# Fitting a Minibinder to a Bacterial Acylphosphatase

This site on bacterial acylphosphatase poses a mixed chemical problem. A glycine-rich loop and several arginines form a polar, positively charged patch, with tryptophan rings close by. A binder must cover the nonpolar surfaces while replacing the hydrogen bonds that buried polar groups would otherwise make with water.

Target sequence: MVAVHAVVSGQVQGVGFRWRCLQQAQAIGVCGWVRNMPDGKVELWAEGEDGPVQRLLDWCRQGPRWARVDRVEERRVTPRGLGSFEVR

Starting minibinder, 71 residues: QISPLEFGNEVNRRGKFLEMYDDDDNFIVVFEANGEKKILRYNLRERTFKEVSLGELPPKTQEKVEKVLNE

Predicted complex (target, then binder):
């Protein structure tokens, strides 16, 4: 069980990022949450098994069709035992 | 009321997902059913959705959705 907090920069809001992130997390089996930040970035918390969490973060570096992802800043954090993936 | 995940399942049940966009409060989904392209707007705060026309969308979203409607 690992957890990662990430901040995604670029043209990443208004392009379905939160929705696609939810779908990816559900398909991969990762819990956490994703939200839009007031400064135009997207913030997420991803926790689960190492491989699944890495796969979700790898997807975030690509983003959905209309996104331009410039940077994904990640840090390891303490898992909180979340039971679902939510859009905030 | 339905969750964002339940909304996604509903879209897939209705037809073929084509594209989606969002703002802080809404998801805008374009999908195709029976050869017809349709637009749903899901509100994150109310957790409800409705079918909308192209003209009901914000101008920047309208431009993107219009491309999808026209292929």
């Amino acid at each position: 069980m690992v957890a990662v907090h990430a901040v995604v920069s670029g043209q990443v809001q208004g392009v379905g990022f939160r929705w696609r992130c939810l779908q990816q997390a559900q398909a991969i089996g990762v819990c956490g949450w994703v939200r839009n930040m007031p400064d135009g970035k997207v913030e997420l918390w991803a926790e689960g098994e190492d491989g699944p969490v890495q796969r979700l973060l790898d997807w975030c570096r690509q983003g959905p069709r209309w996104a331009r992802v410039d940077r994904v800043e990640e840090r390891r954090v303490t898992p909180r035992g979340l039971g679902s993936f939510e859009v905030r | 009321q339905i969750s964002p995940l339940e909304f996604g399942n509903e879209v897939n049940r209705r037809g073929k997902f084509l594209e989606m966009y969002d703002d802080d409060d809404n998801f805008i989904v374009v999908f195709e059913a029976n050869g017809e392209k349709k637009i749903l707007r899901y509100n994150l705060r109310e957790r409800t959705f409705k079918e909308v026309s192209l003209g009901e969308l914000p101008p920047k979203t309208q431009e993107k959705v219009e491309k999808v409607l026209n292929e």

All structures and changes in binding described here are computed, not measured. Each trial edits the current lead, the best binder so far, beginning with the starting design.

## Trial 1: Asp24→Trp

Binder Asp24 lies in a loop, where its backbone hydrogen-bonds to target Arg18. With tryptophan here, predicted affinity is about the same, and the edit is not kept.

The backbone bond persists, and the ring rests against target Asn36, Met37 and Pro38. Binder Glu19 meanwhile trades its hydrogen bond to target Trp66 for a salt bridge to target Arg20. Added contact need not bring a net benefit.

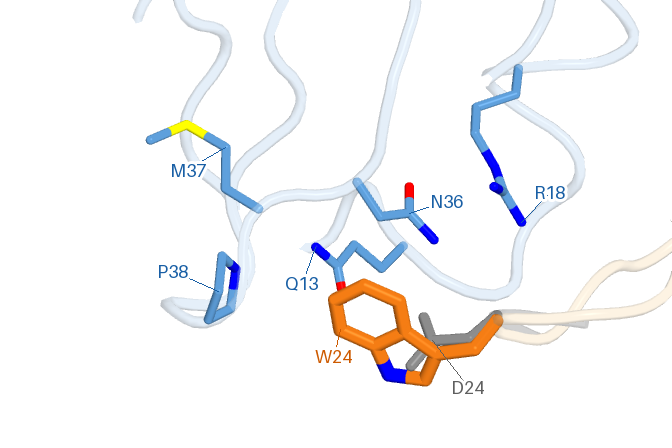
Asp24→Trp, with the old side chain in gray, the new one in orange, and target residues including Arg18, Asn36 and Pro38 in blue. Throughout, dashed lines are the polar contacts of just the one model drawn; the text counts only contacts that most of the models share.

## Trial 2: Leu5→Glu/Lys64→Asn

Leu5, in the binder's first helix, lies against target Leu22 and Gln26, while Lys64, in its second helix, grazes target Gly14 and Val15. The pair leaves predicted binding essentially unchanged and is set aside.

Glu5 hydrogen-bonds to target Gln26, and Asn64 makes no lasting contact. The polar bond may offset the lost packing.

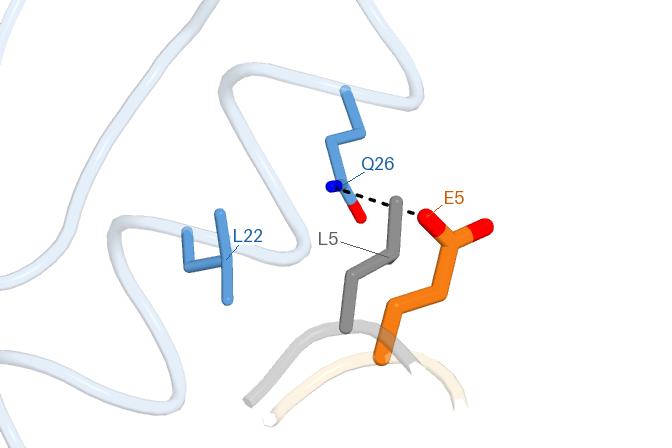
Leu5→Glu beside target Leu22 and Gln26.

## Trial 3: Asp22→His

Asp22, on the binder's first strand, hydrogen-bonds to the backbone of target Gly14, Val15 and Gly16 and forms a salt bridge with target Arg18. Histidine is predicted to diminish binding greatly, so aspartate stays.

The variant cannot be placed reliably on the target. A compact carboxylate suits backbone NH groups beside an arginine, and a larger, mostly neutral ring probably cannot take its place.

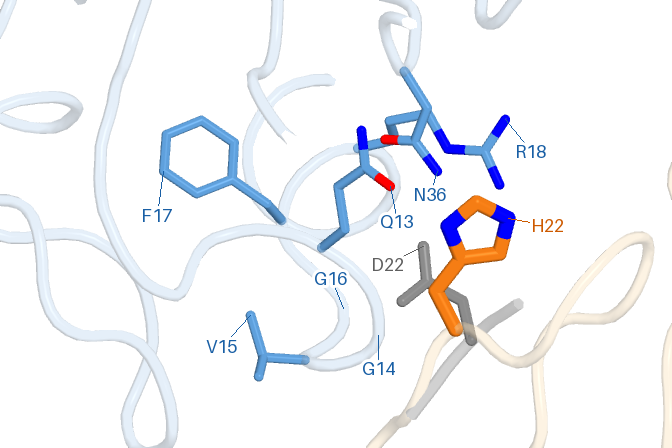
Asp22→His, laid onto the earlier design's pose, with target Gln13 through Arg18 and Asn36.

## Trial 4: Phe17→Ala

Binder Phe17, on the first strand, leans on target Arg20. Trimming it to alanine has little effect on predicted affinity, and the current lead stands.

Ala17 makes no consistent contact, but binder Met20 now reaches target Arg20 and Gln23, and binder Glu19 lies against target Arg65. These neighbors may compensate for the missing ring.

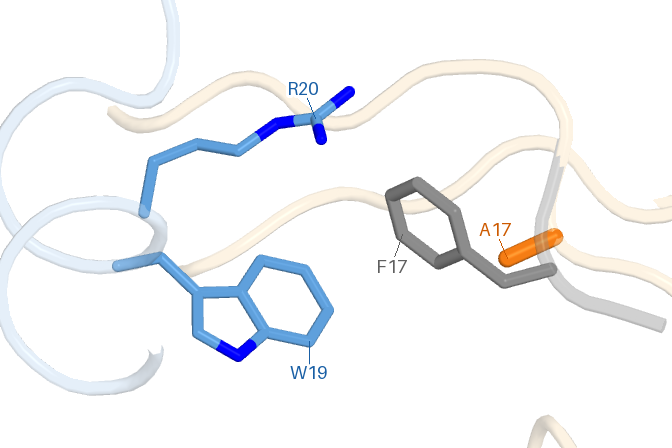
Phe17→Ala near target Trp19 and Arg20.

## Trial 5: Phe27→Val

On the binder's second strand, Phe27 contacts target Trp19 and Val87. Predicted affinity decreases with valine, so phenylalanine remains.

No dependable bound arrangement emerges. Valine is also nonpolar, but is probably too short to cover the same surface.

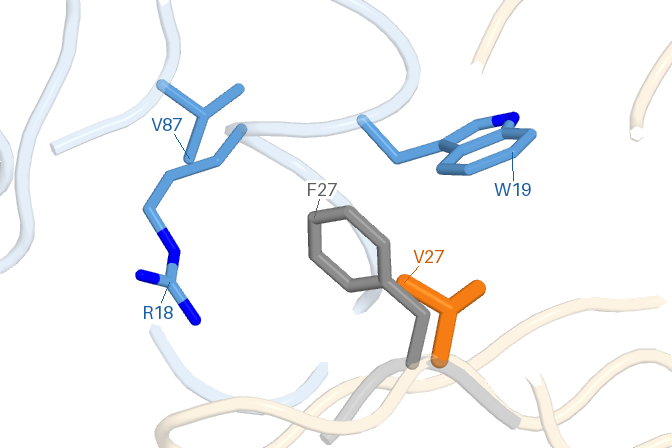
Phe27→Val with target Arg18, Trp19 and Val87.

## Trial 6: Pro4→Ala

Pro4, in the binder's first helix, only brushes target Trp19 and Leu22. Predicted binding holds steady with alanine, which is not carried forward.

Ala4 touches target Gln23 and makes a backbone hydrogen bond to target Gln26, while binder Leu5 loses its contact with that same Gln26. The gains and loss may cancel.

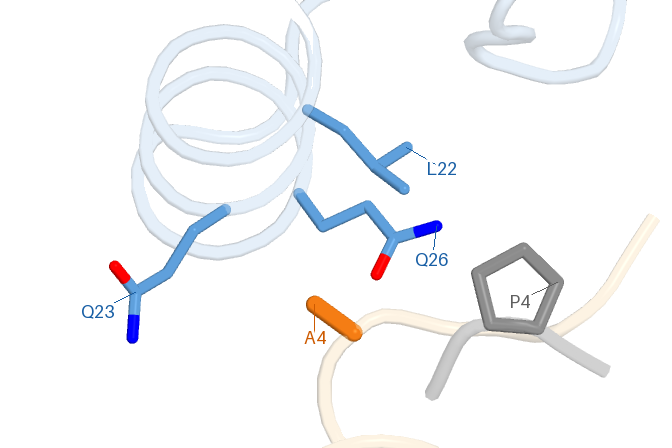
Pro4→Ala, with the old binder laid onto the new pose, near target Leu22, Gln23 and Gln26.

## Trial 7: Asp24→Arg

This edit reverses the charge of binder Asp24, whose backbone bonds to target Arg18. Predicted affinity scarcely moves, leaving the current lead in place.

Arg24 keeps the bond, although binder Asp23 loses its own to the same target residue. Contact through the backbone may explain why such different side chains are tolerated.

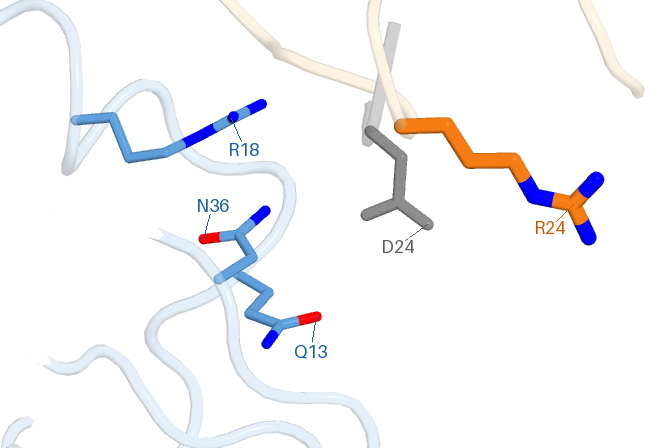
Asp24→Arg near target Gln13, Arg18 and Asn36.

## Trial 8: Asp22→Asn

Binder Asp22, which engages the target's Gly14–Gly16 loop and Arg18, becomes a neutral amide of similar size. Predicted affinity decreases sharply, and the edit is dropped.

The model finds no convincing placement for this variant. Asparagine cannot form the salt bridge and swaps a hydrogen-bond acceptor for a donor. Together with the histidine result, this suggests that the site needs the carboxylate itself.

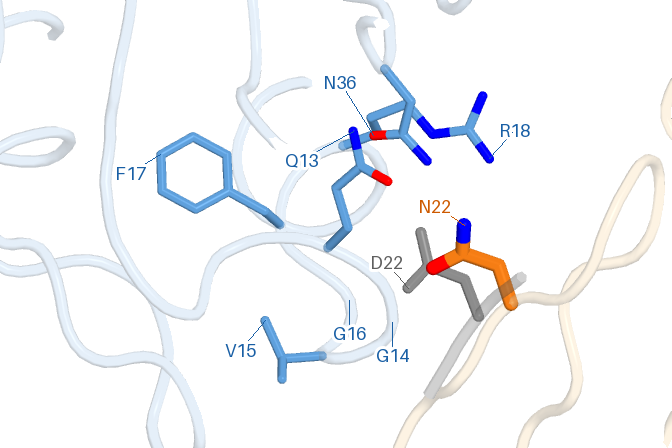
Asp22→Asn with target Gln13 through Arg18 and Asn36.

## Trial 9: Met20→Ala

Met20, on the binder's first strand, presses against target Gly16 and Trp19. Alanine is predicted to boost binding greatly, and this variant becomes the current lead.

Ala20 still touches target Trp19. Binder Phe17 now reaches that ring too, and binder Phe27 meets target Arg18. Binder Asp22 loses its packing against target Gly14, and binder Asp24 its backbone bond to target Arg18. Methionine probably crowds the interface, whereas a methyl group lets the surrounding rings settle.

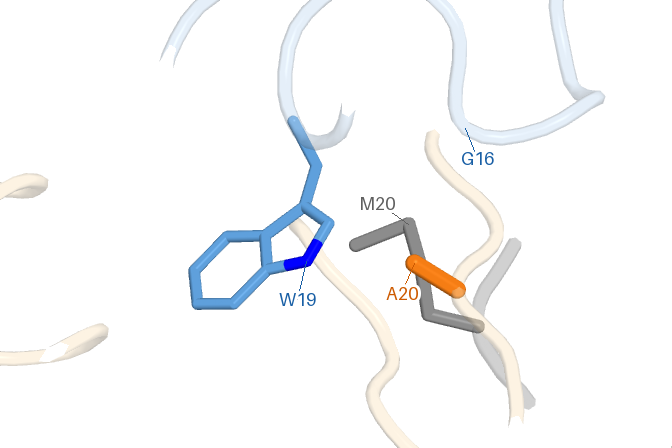
Met20→Ala facing target Gly16 and Trp19.

## Trial 10: Asn12→His

Asn12, in the binder's first helix, has only glancing contact with target Gln23. Histidine makes no appreciable difference to predicted binding and is not retained.

His12 hydrogen-bonds to that glutamine, and binder Asp22 regains packing against target Gly14. The new bond may be worth little more than the bonds to water it replaces.

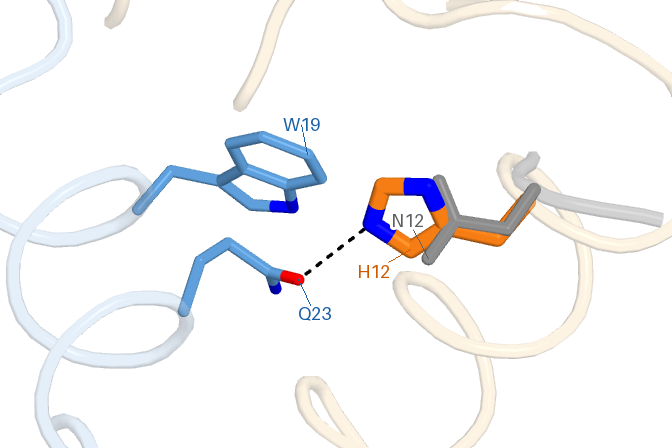
Asn12→His near target Trp19 and Gln23.

## Trial 11: Ala20→Leu

Binder Ala20 sits against target Trp19. Leucine here is predicted to diminish binding severely, so alanine stays.

Like methionine, Leu20 touches target Gly16 as well as Trp19, and binder Phe17 loses contact with the tryptophan. A salt bridge gained between binder Glu19 and target Arg65 does not rescue the variant. Both larger residues fare much worse than alanine, suggesting that space here is tight.

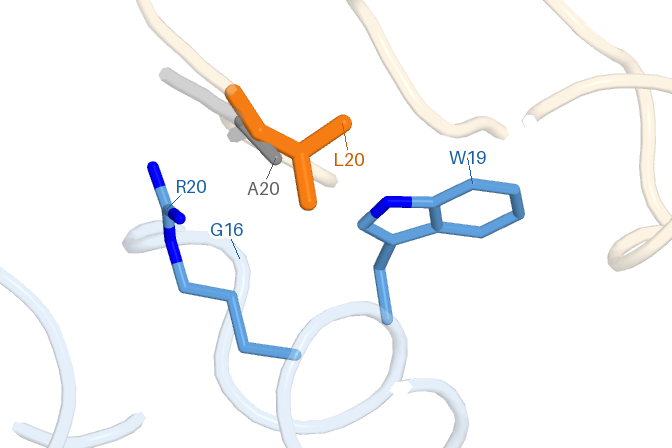
Ala20→Leu with target Gly16, Trp19 and Arg20.

## Trial 12: Leu5→Val/Val29→Phe

Binder Leu5 touches target Gln26, and Val29, on the binder's second strand, touches target Trp19. With both edits, predicted affinity decreases, and neither is kept.

Each new residue retains its partner, while the backbone bond to target Arg18 shifts from binder Asp23 to Asp24. Phenylalanine may crowd the tryptophan, or valine may suit the helix poorly, but the effects cannot be separated.

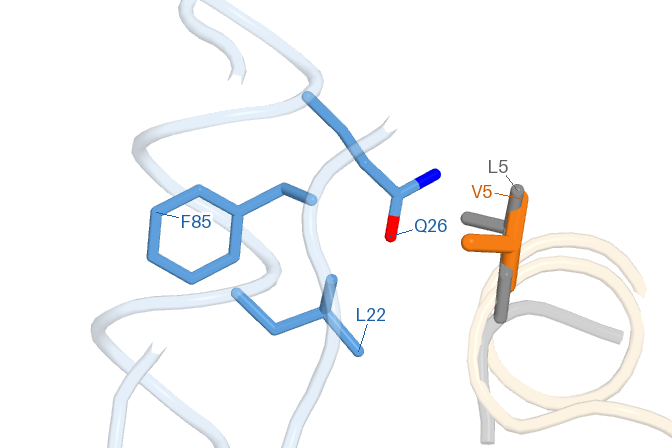
Leu5→Val near target Leu22, Gln26 and Phe85.

## Trial 13: Tyr21→Phe

Tyr21, on the binder's first strand, both lies against target Trp66 and hydrogen-bonds to it. Removing its hydroxyl is predicted to boost binding, and Phe21 joins Ala20 in the current lead.

The ring contact survives without the hydrogen bond, and binder Asp22 gains packing against target Gly14. Burying the hydroxyl may cost more in lost hydration than its bond repays.

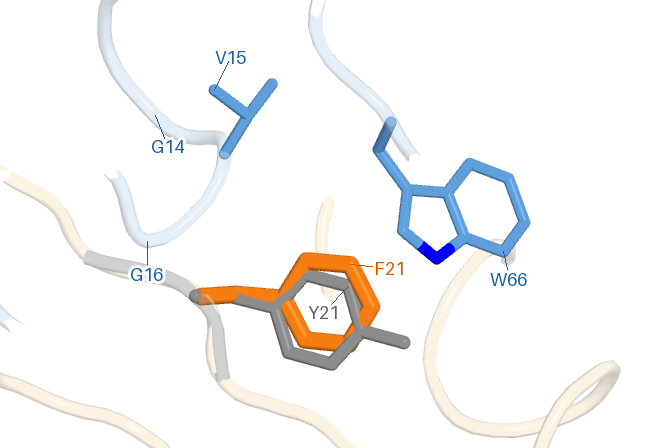
Tyr21→Phe with target Gly14, Val15, Gly16 and Trp66.

## Trial 14: Glu19→Gln

Binder Glu19, on the first strand, rests on target Trp66. Predicted affinity decreases with glutamine, so the current lead is unchanged.

Gln19 keeps that contact, and binder Lys64 gains a hydrogen bond to the backbone of target Gly14, so the contacts do not explain the decline. Glutamate's attraction to nearby target Arg20 and Arg65 may matter.

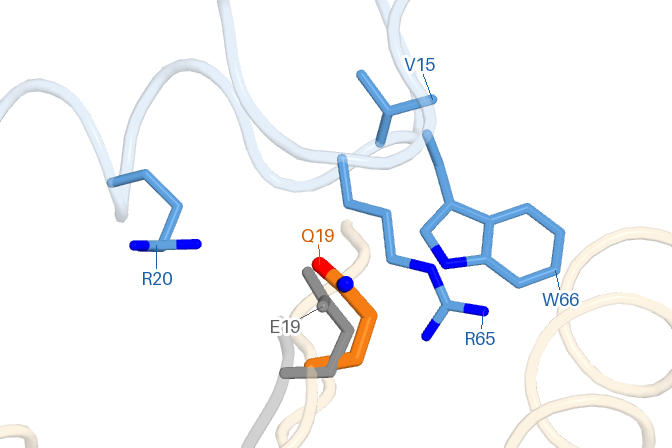
Glu19→Gln among target Val15, Arg20, Arg65 and Trp66.

## Trial 15: Leu5→Met/Phe21→Tyr

Binder Leu5 contacts target Gln26, and binder Phe21 contacts target Trp66. The pair of edits is predicted to diminish binding and is discarded.

Both contacts persist, and Tyr21 restores the hydrogen bond to the tryptophan. Trial 13 isolates this hydroxyl and makes it the likelier cause, though Met5 may contribute.

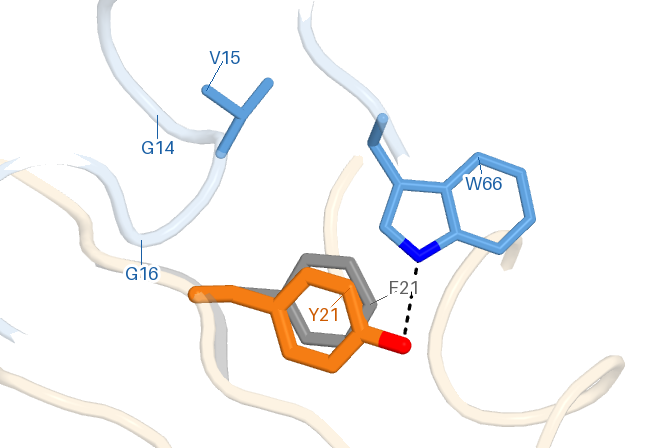
Phe21→Tyr beside target Gly14, Val15, Gly16 and Trp66.

## Trial 16: Arg13→Lys/Thr61→Phe

Neither Arg13, in the binder's first helix, nor Thr61, in its second, makes sustained contact with the target. Predicted affinity increases with these edits, and both enter the current lead.

Lys13 still has no regular partner, Phe61 just skims target Gly14, and binder Lys67 loses contact with target Trp66. These changes offer no clear explanation, and neither edit can be credited alone.

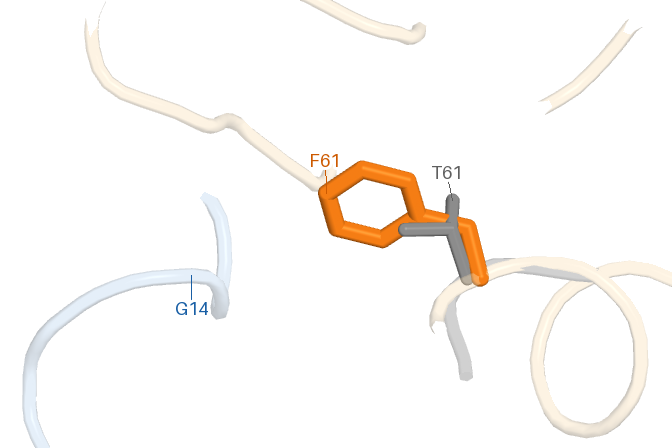
Thr61→Phe near target Gly14.

## Trial 17: Asp24→Gly/Glu71→Gln

Binder Asp24 now lightly touches target Arg18 and Asn36, while the binder's terminal Glu71 forms a salt bridge with target Arg65. Predicted affinity decreases steeply with the pair, which is not kept.

Gln71 makes a hydrogen bond in place of the salt bridge. Gly24 gains a backbone bond to target Arg18 as binder Asp23 loses its own. A more flexible loop, the loss of negative charge near arginines, or both could be responsible.

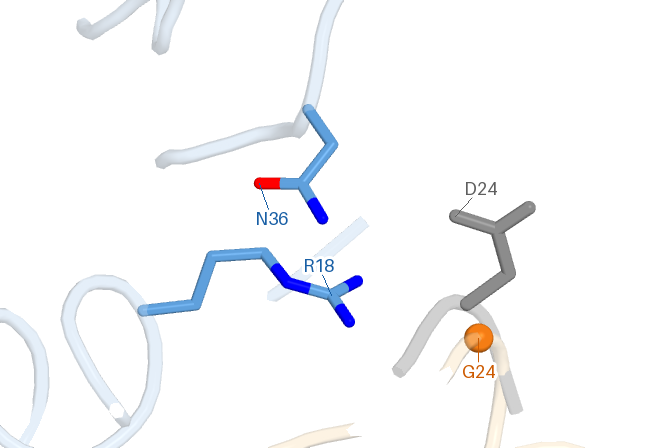
Asp24→Gly near target Arg18 and Asn36.

## Trial 18: Phe7→Trp/Gly8→Trp

In the binder's first helix, Phe7 lies against target Trp19, and Gly8 grazes target Trp19 and Gln23. The two tryptophans are predicted to diminish binding greatly, and the current lead stands.

Trp7 retains its partner, and Trp8 spreads across target Trp19, Gln23 and Gln26. Binder Phe17 reaches target Gln23, but binder Asp23 loses its backbone bond to target Arg18. The combined bulk may disturb how the binder sits.

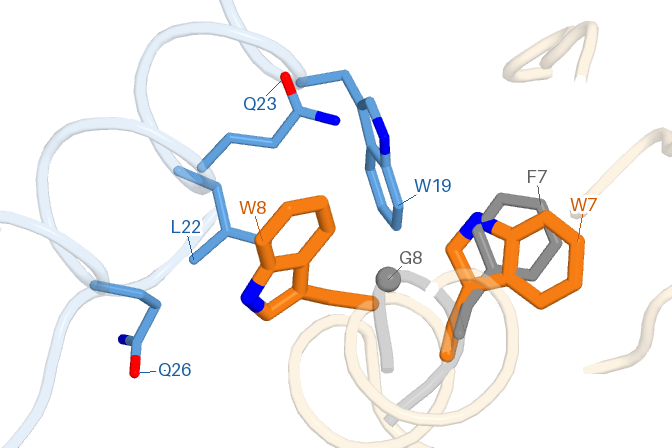
Phe7→Trp/Gly8→Trp with target Trp19, Leu22, Gln23 and Gln26.

## The final design

The best design is that of trial 16, carrying Arg13→Lys/Met20→Ala/Tyr21→Phe/Thr61→Phe. Its predicted affinity is far higher than the starting design's, and its interface is modelled with confidence.

Final sequence: QISPLEFGNEVNKRGKFLEAFDDDDNFIVVFEANGEKKILRYNLRERTFKEVSLGELPPKFQEKVEKVLNE

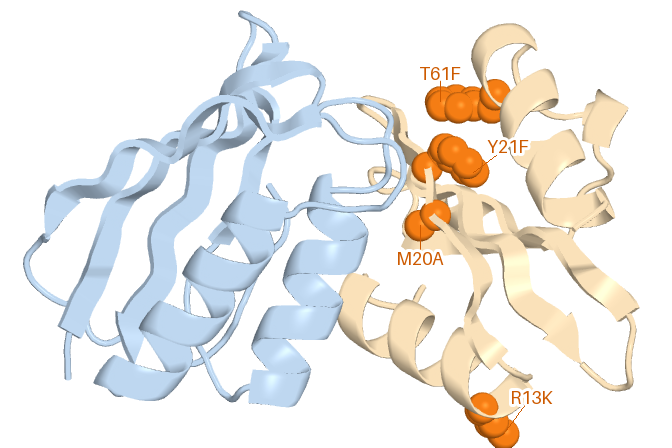
The final complex, with the target pale blue, the binder pale orange, and side chains that differ from the start as orange spheres.

## What this target wants from a binder

The predictions favor aspartate at binder position 22, where it accepts hydrogen bonds from the target's Gly14–Gly16 backbone and pairs with target Arg18. Around target Trp19 they favor a nonpolar cluster, formed here by binder Phe7, Val11, Phe17, Ala20, Phe27 and Val29. Size matters within it: position 20 does best small, while position 27 prefers phenylalanine to valine.

Beside target Trp66 and Arg65, the predictions favor phenylalanine at binder position 21 and glutamate at 19. Glu71 may also help, and Lys13 and Phe61 are supported only as a pair. The single edits tried at binder positions 4, 12, 17 and 24 make little difference.

The binder changes to avoid, according to these predictions, are replacing the carboxylate at 22 or 19, enlarging residue 20 and adding a hydroxyl at 21. The same holds for pairing Val5 with Phe29, Gly24 with Gln71, or Trp7 with Trp8.